# Nanobody mutations against a Stenotrophomonas DUF2384 protein

The nanobody covered a surface of helices and loops, with both hydrophobic and charged side chains, on a DUF2384 domain-containing protein from Stenotrophomonas. All structures and binding outcomes here were predicted computationally rather than measured.

Target: MHESERNQPDDLEEGGIRIFQRIAEAWSLGKDEQRQMLALPELPQTADDAQWLIDDLVLMRIGYIISIYRMLHTIFRSPQQANSWIRRKNAAAMFGGEPAIKLMCTGDIEILEAVRNHLDAQMR

Starting nanobody: DVQLVESGGGLVQAGGSLGLSCAASGTTFGSFGMGWYRQAPGKQREMVATSYSGGRIDYADSAKGRFTISRDNAKNTVYLQMNSLKPEDTAVYYCNYLGKNSRGELTHYWGQGTQVTVSS

Computed backbone of the complex, before any changes:
């Protein structure tokens, strides 16, 4: 597993962070929110940064975030509605009346998975 | 499932202090945080402070600098020290537990609340 990922480190880490950056722009995430969501002490600025900053756990976080983004754009026809969802107050039991971004910015992988699963349940 | 037992509420004069505590017991399928919310008459319930299991602490703007949340993970207990209390802090304060239910779904569990009244 790690050896196959090492054989393609720049493609996976660089590709993942580029997609995340596009999502961050769509969601208007500040730099602190981006760091918190990925549980990083600092954001990668170069491909070399991505190689040593982005490990398997950060890639898992990015994977959940990509899934959440795509599910929102399936659920909502309007890009504005899809991209604003994470900042809207949410009465669902898991959000307790707070926006999803509050939980997502804990950087906890299980919380990101729970948000993904919440949206997946809405699509069924 | 999870039972939350709150204590420490009461009547205090403006400028005074109160400490709240809340112990969680029962069956849990994962713990992600504990915290305090409050609801004043005619207002929606709002977060006051949350201590997430990963160590992050969030405070509402109204609480920053005056309130301190802490946890004793061994006792599954959360505390809220409230200093420099103001009449606008008057509310029912609810202990909150963020965890998974038996279906693996993340949810908030709530205590019954404790009244905090700050007189001028």
């Amino acid at each position: 597993m790690h050896e196959s990922e090492r054989n393609q480190p720049d493609d996976l880490e660089e590709g993942g962070i580029r997609i995340f950056q596009r999502i961050a722009e769509a969601w208007s995430l500040g730099k602190d929110e981006q760091r918190q969501m990925l549980a990083l002490p600092e954001l990668p600025q170069t491909a070399d940064d991505a190689q040593w900053l982005i490990d398997d756990l950060v890639l898992m976080r990015i994977g959940y975030i990509i899934s959440i983004y795509r599910m929102l754009h399936t659920i909502f026809r309007s890009p504005q509605q899809a991209n604003s969802w994470i900042r809207r107050k949410n009465a669902a039991a898991m959000f307790g009346g707070e926006p999803a971004i509050k939980l997502m910015c804990t950087g906890d992988i299980e919380i990101l998975e729970a948000v993904r699963n919440h949206l997946d349940a809405q699509m069924r | 499932d999870v039972q939350l037992v709150e204590s420490g509420g009461g009547l205090v004069q403006a400028g005074g202090s109160l400490g709240l505590s809340c112990a969680a017991s029962g069956t849990t399928f994962g713990s992600f945080g504990m915290g305090w919310y409050r609801q004043a008459p005619g207002k929606q319930r709002e977060m006051v402070a949350t201590s997430y299991s990963g160590g992050r602490i969030d405070y509402a703007d109204s609480a920053k600098g005056r309130f301190t949340i802490s946890r004793d993970n061994a006792k599954n207990t959360v505390y809220l020290q409230m200093n420099s209390l103001k009449p606008e802090d008057t509310a029912v304060y609810y202990c909150n537990y963020l965890g998974k239910n038996s279906r693996g779904e993340l949810t908030h569990y709530w205590g019954q609340g404790t009244q905090v009244t700050v007189s001028s």

Numbering is sequential along each chain, not an antibody scheme. Initially, binder F32 in CDR1 lay against target D108, E110 and I111, CDR2 sat by target T106, and CDR3 met the target's A93–G96 loop. Each variant was made from the reference, the best nanobody so far, and compared with it.

## R56L/L98M/L106F/H108N

R56L/L98M/L106F/H108N ranked worse than the starting design. Binder L56 lay against target T106 but lacked arginine's hydrogen bonds to target Q36 and the C105 backbone, while M98 remained peripheral. Binder F106 reached more hydrophobic surface, but N108 lost histidine's packing against target M94, F95 and G96. The losses may have outweighed the gains.

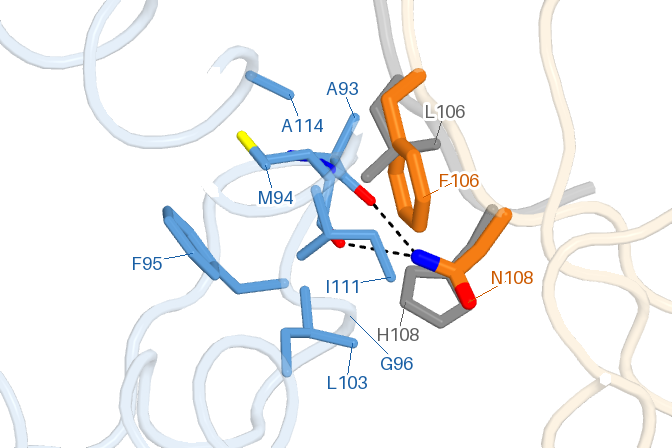
H108N and L106F near target A93–G96, L103, I111 and A114, with old side chains gray, new ones orange and target residues blue. These views use one predicted model apiece and draw its polar contacts as dashes; the text goes by what most predictions agree on, which may be fewer bonds.

## K100R

K100R left the ranking essentially unchanged and was not kept. In CDR3, lysine had only grazed target E110, whereas arginine formed a salt bridge with it. The cost of desolvating both charges may have offset their attraction.

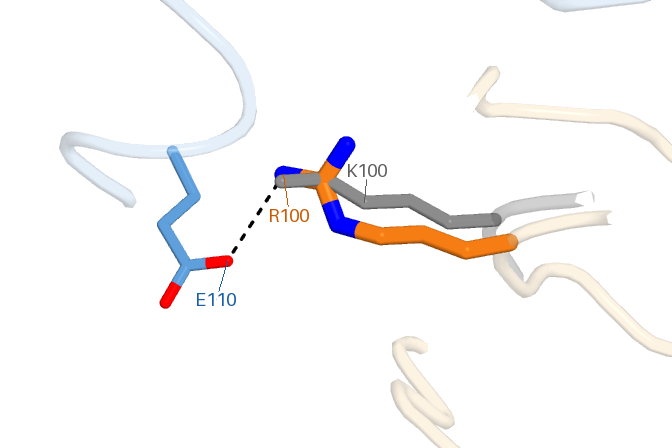
K100R beside target E110.

## M34F/Y52K/R56Y

The predicted effect of M34F/Y52K/R56Y was negative. Binder K52 formed a salt bridge with target E98, but Y56 merely rested against target Q36, losing arginine's hydrogen bonds. Position 34 made no lasting contact. Binder Y37 and S53 gained hydrogen bonds, so the contacts did not readily explain the decline.

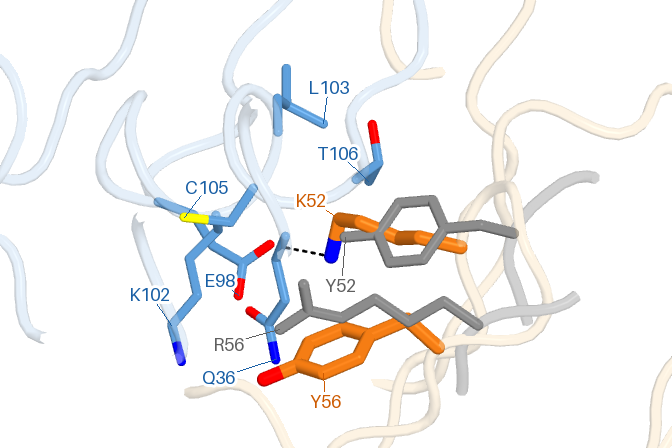
Y52K and R56Y with target Q36, E98, L103 and T106.

## Y52Q/R56Y/T107S

Y52Q/R56Y/T107S ranked far worse, and the nanobody could not be placed reliably. It removed both the ring against target T106 and the arginine bonded to target Q36. These CDR2 changes seemed likelier causes than replacing binder T107, which had only brushed the target.

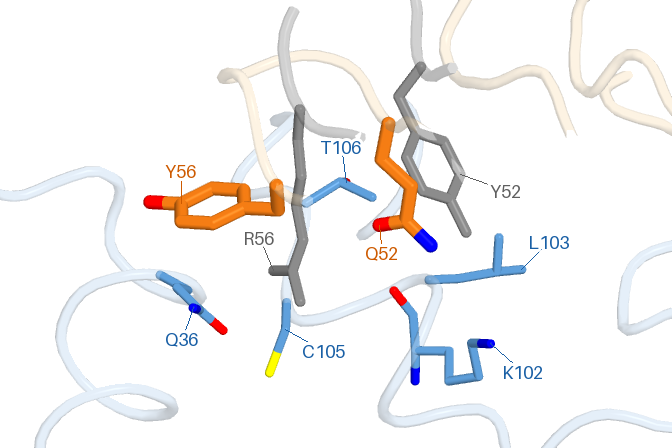
R56Y and Y52Q near target Q36, C105 and T106.

## S53R

S53R ranked better and became the reference. Serine in CDR2 had made no lasting contact, whereas arginine formed salt bridges with target D108 and E110. A long, positive side chain apparently suited this acidic pair, even though binder F32 lost its contact with target D108.

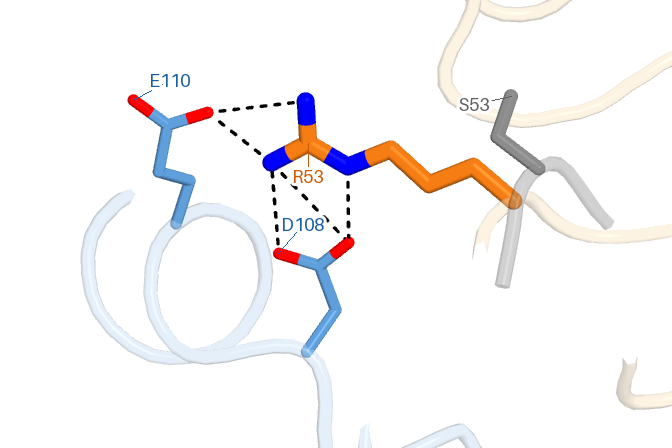
S53R with target D108 and E110.

## R53K

R53K had a negative predicted effect. Lysine still bridged target D108 and E110, and binder F32 regained contact with D108. Charge alone therefore seemed insufficient: arginine's broad guanidinium group may have offered better hydrogen-bond geometry.

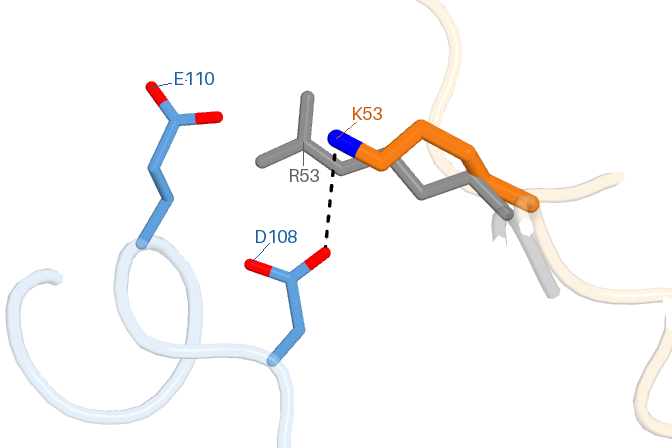
R53K with target D108 and E110.

## Y52F/R53Y/L106T

With Y52F/R53Y/L106T, the design ranked far worse and had no dependable binding mode. Tyrosine at 53 removed the charge facing target D108 and E110, while threonine put a smaller, polar group where leucine had met target M94 and A114. Either could have contributed.

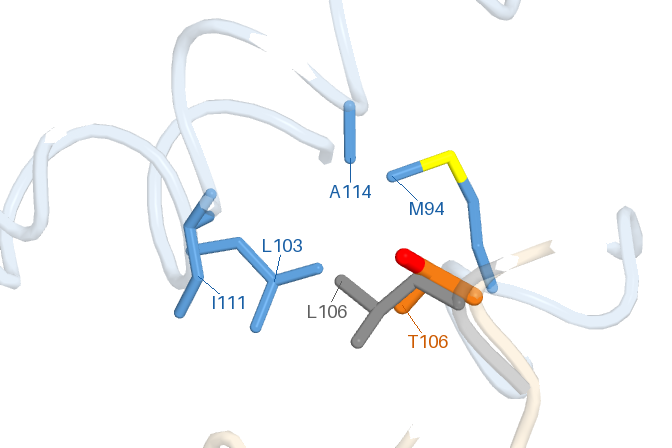
L106T near target M94 and A114, with the variant laid onto the earlier design's pose.

## M34F/R56Y/K100Y/T107V

The predicted effect of M34F/R56Y/K100Y/T107V was strongly negative. Binder Y56 kept contact with target T106 but lost the hydrogen bonds to target Q36 and C105. Binder F34 stayed off the interface, Y100 skimmed target E110, and V107 settled against target A93. The contacts did not clearly explain so large a drop.

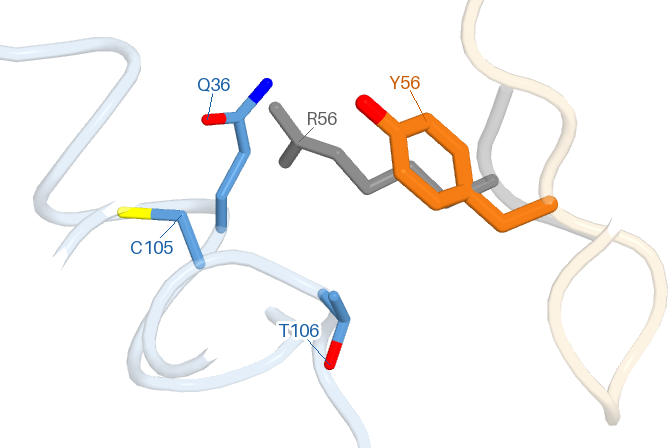
R56Y near target Q36, C105 and T106.

## R56T/K100R/H108V

R56T/K100R/H108V ranked better, and all three mutations were carried forward. Binder T56 gave up arginine's contacts, so those hydrogen bonds were evidently dispensable here, and R100 formed a salt bridge with target E110. Binder V108 kept the backbone hydrogen bond to target A93 and the packing against M94 and G96.

Elsewhere, framework Y37 gained a hydrogen bond to target E98, and binder L98 and L106 gained packing against target L103 and I111, respectively. The interface may have settled more snugly, although no single mutation could be credited.

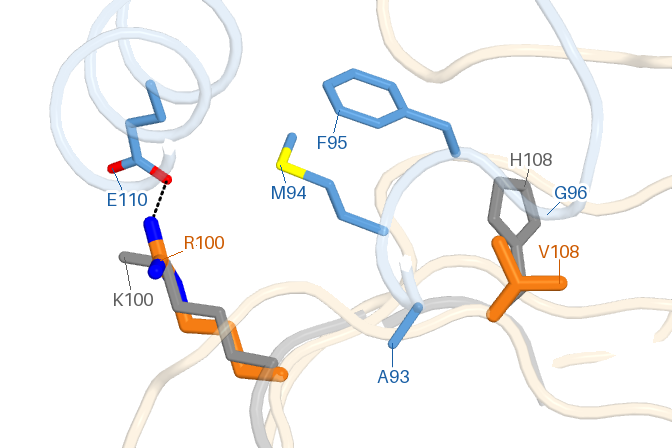
H108V and K100R with target A93–G96 and E110.

## G30S/T56F/G99L/V108F

G30S/T56F/G99L/V108F ranked worse than the new reference. Binder F108 added contact with target F95, F56 only grazed the target, and S30 and L99 made no lasting contact. The hydrogen bond from binder Y37 to target E98 disappeared, perhaps because the added bulk shifted the nanobody.

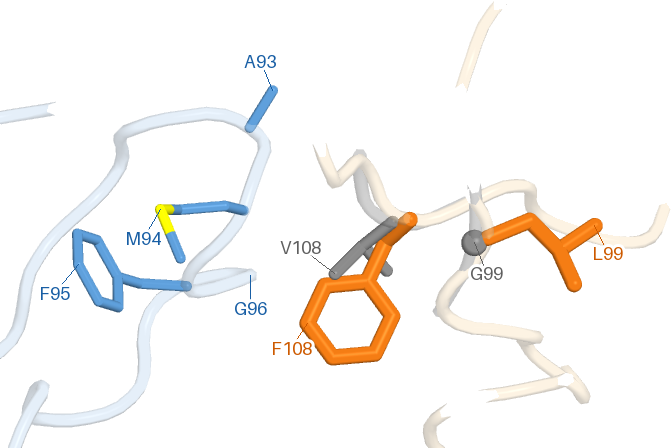
V108F and G99L with target A93–G96.

## G54N

The predicted effect of G54N was roughly neutral, and the reference stood. Glycine in CDR2 had not engaged the target, while asparagine hydrogen-bonded to the backbone of target T106. That bond alone apparently added little.

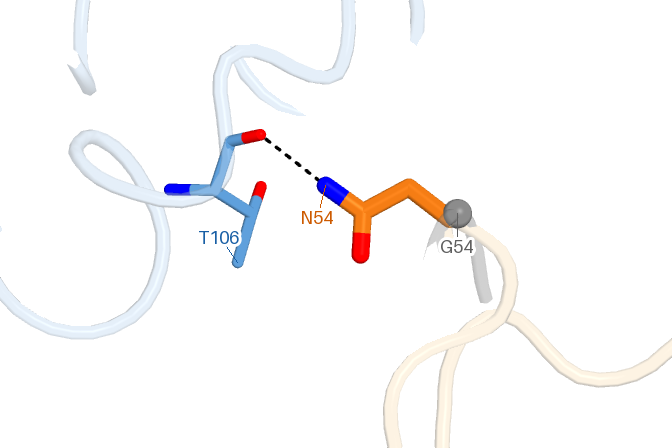
G54N beside target T106.

## Y52F

Y52F ranked about level with the reference and was not kept. Both rings lay against target K102, L103 and T106, suggesting that the hydroxyl mattered little.

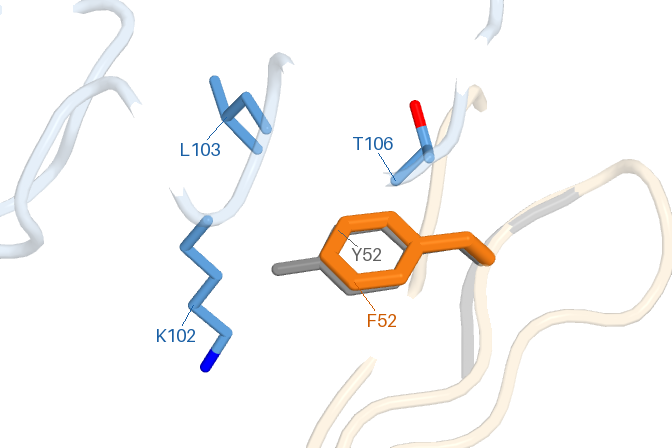
Y52F with target K102, L103 and T106.

## F29S/M34F/Y52F/G54N

F29S/M34F/Y52F/G54N had a positive predicted effect and became the reference. Binder F52 preserved the ring contacts, N54 both touched target T106 and bonded to its backbone, and T50 gained a hydrogen bond and packing with target K102.

Neither Y52F nor G54N had helped alone, so the gain may have come from their combination or from the CDR1 mutations. Positions 29 and 34 had no lasting target contact before or after, and any role was presumably indirect.

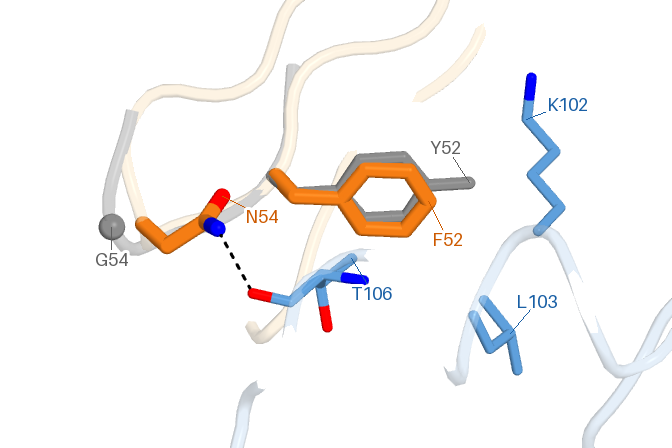
Y52F and G54N with target K102, L103 and T106.

## F32W/R53N/V108L

F32W/R53N/V108L ranked far worse. Short, neutral N53 lost the salt bridges to target D108 and E110, while binder W32 hydrogen-bonded to E110 but left target I111. Binder L108 lost the backbone bond to target A93 and the contact with G96. Binder Y37, L98 and L106 also lost contacts, suggesting a general loosening.

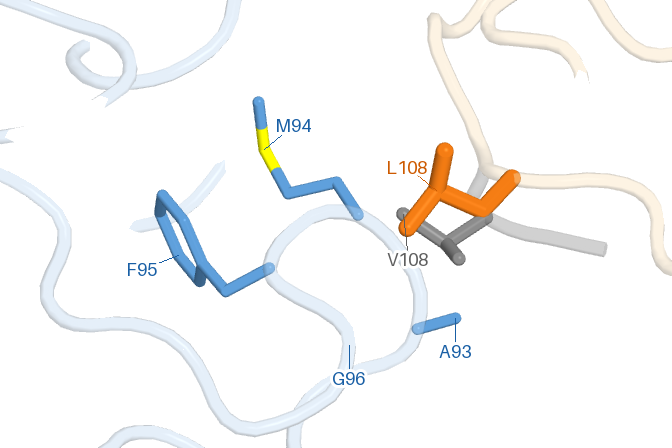
V108L beside target A93–G96.

## S29F/F34K/N54S/T56R

For S29F/F34K/N54S/T56R, the predicted effect was strongly negative, and no trustworthy complex emerged. Positions 29 and 56 reverted to their starting residues, and the asparagine bonded to target T106 was replaced. Position 34 usually faces a nanobody's core, so lysine there may have disturbed the fold.

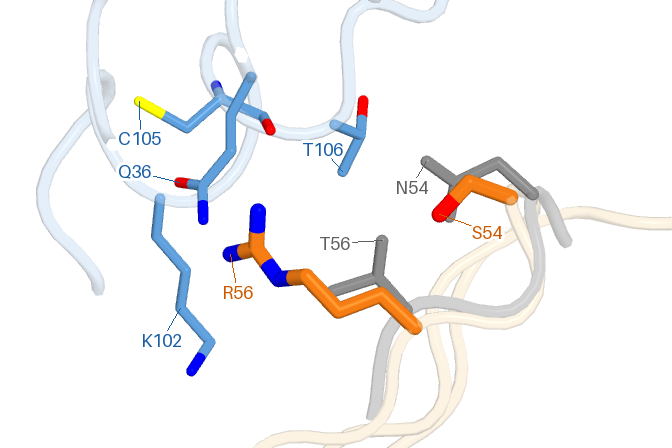
N54S and T56R near target Q36, C105 and T106, with the variant laid onto the earlier design's pose.

## F32I/F52S/V108D

F32I/F52S/V108D ranked far worse, leaving the nanobody's placement uncertain. It removed the rings that had covered target E110 and I111 and target K102, L103 and T106. It also put a charge where valine had met target M94. Loss of nonpolar packing was a plausible cause.

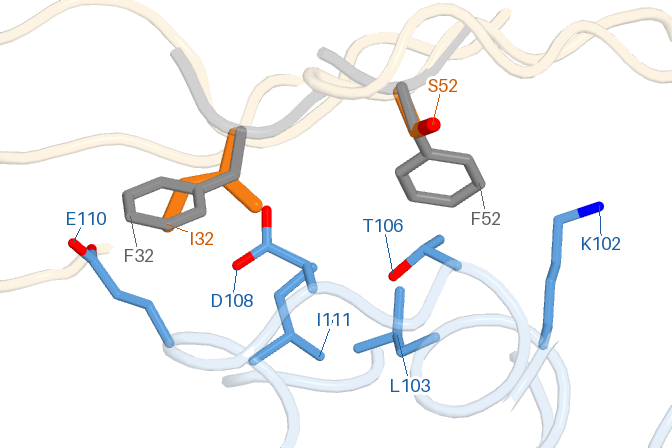
F32I and F52S near target K102, L103, T106, E110 and I111.

## T50V/F52G/N54G

T50V/F52G/N54G had a strongly negative predicted effect, with no reliable docking arrangement. Valine lacked the hydroxyl with which threonine could bond to target K102, and the glycines removed side chains that had covered target T106 and its neighbours. CDR2 probably lost much of its hold on this helix.

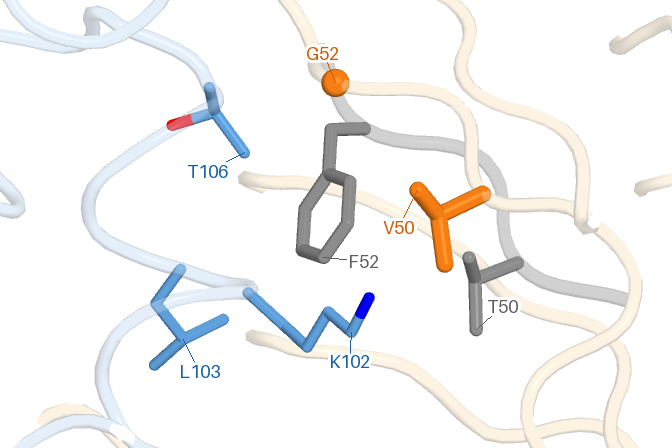
F52G and T50V with target K102, L103 and T106.

## The resulting design: F29S/M34F/Y52F/S53R/G54N/R56T/K100R/H108V

The best design combined S53R, R56T/K100R/H108V and F29S/M34F/Y52F/G54N. It ranked far better than the start, and its interface was predicted with confidence.

Final nanobody: DVQLVESGGGLVQAGGSLGLSCAASGTTSGSFGFGWYRQAPGKQREMVATSFRNGTIDYADSAKGRFTISRDNAKNTVYLQMNSLKPEDTAVYYCNYLGRNSRGELTVYWGQGTQVTVSS

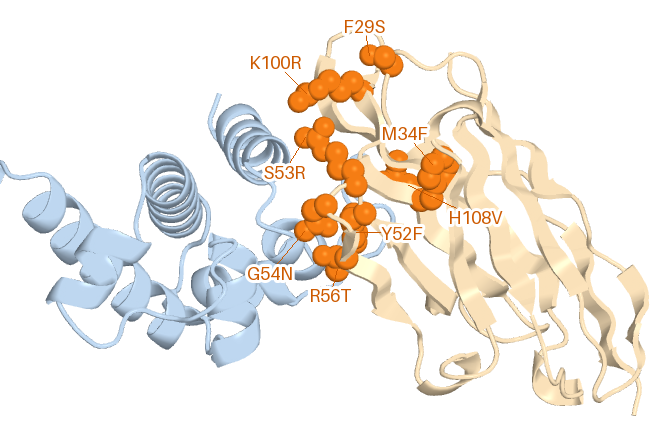
The whole final complex, with the target pale blue, the binder pale orange and side chains that differ from the start as orange spheres.

## What the predictions favored

The predictions favored arginine, even over lysine, at binder position 53, facing target D108 and E110. Binder F32 and R100 shared this patch, although K100R alone made little difference.

Against target K102, L103 and T106, they favored an aromatic ring at 52, either phenylalanine or tyrosine. In the best design it was flanked by hydrogen-bonding T50 and N54, with binder D58 pairing with target K102 and binder Y37 bonding to target E98.

In CDR3, the preferred set was aliphatic and moderate in size: L98 against target L103, L106 against target M94, I111 and A114, and V108 with its backbone bonded to target A93.

The changes to avoid were losing arginine at 53 or the ring at 52 and, more tentatively, placing an aromatic residue at 56 or a charge at 34 or 108. Apart from R53K, these were only seen alongside other mutations. An extra salt bridge or hydrogen bond did not by itself ensure better predicted binding.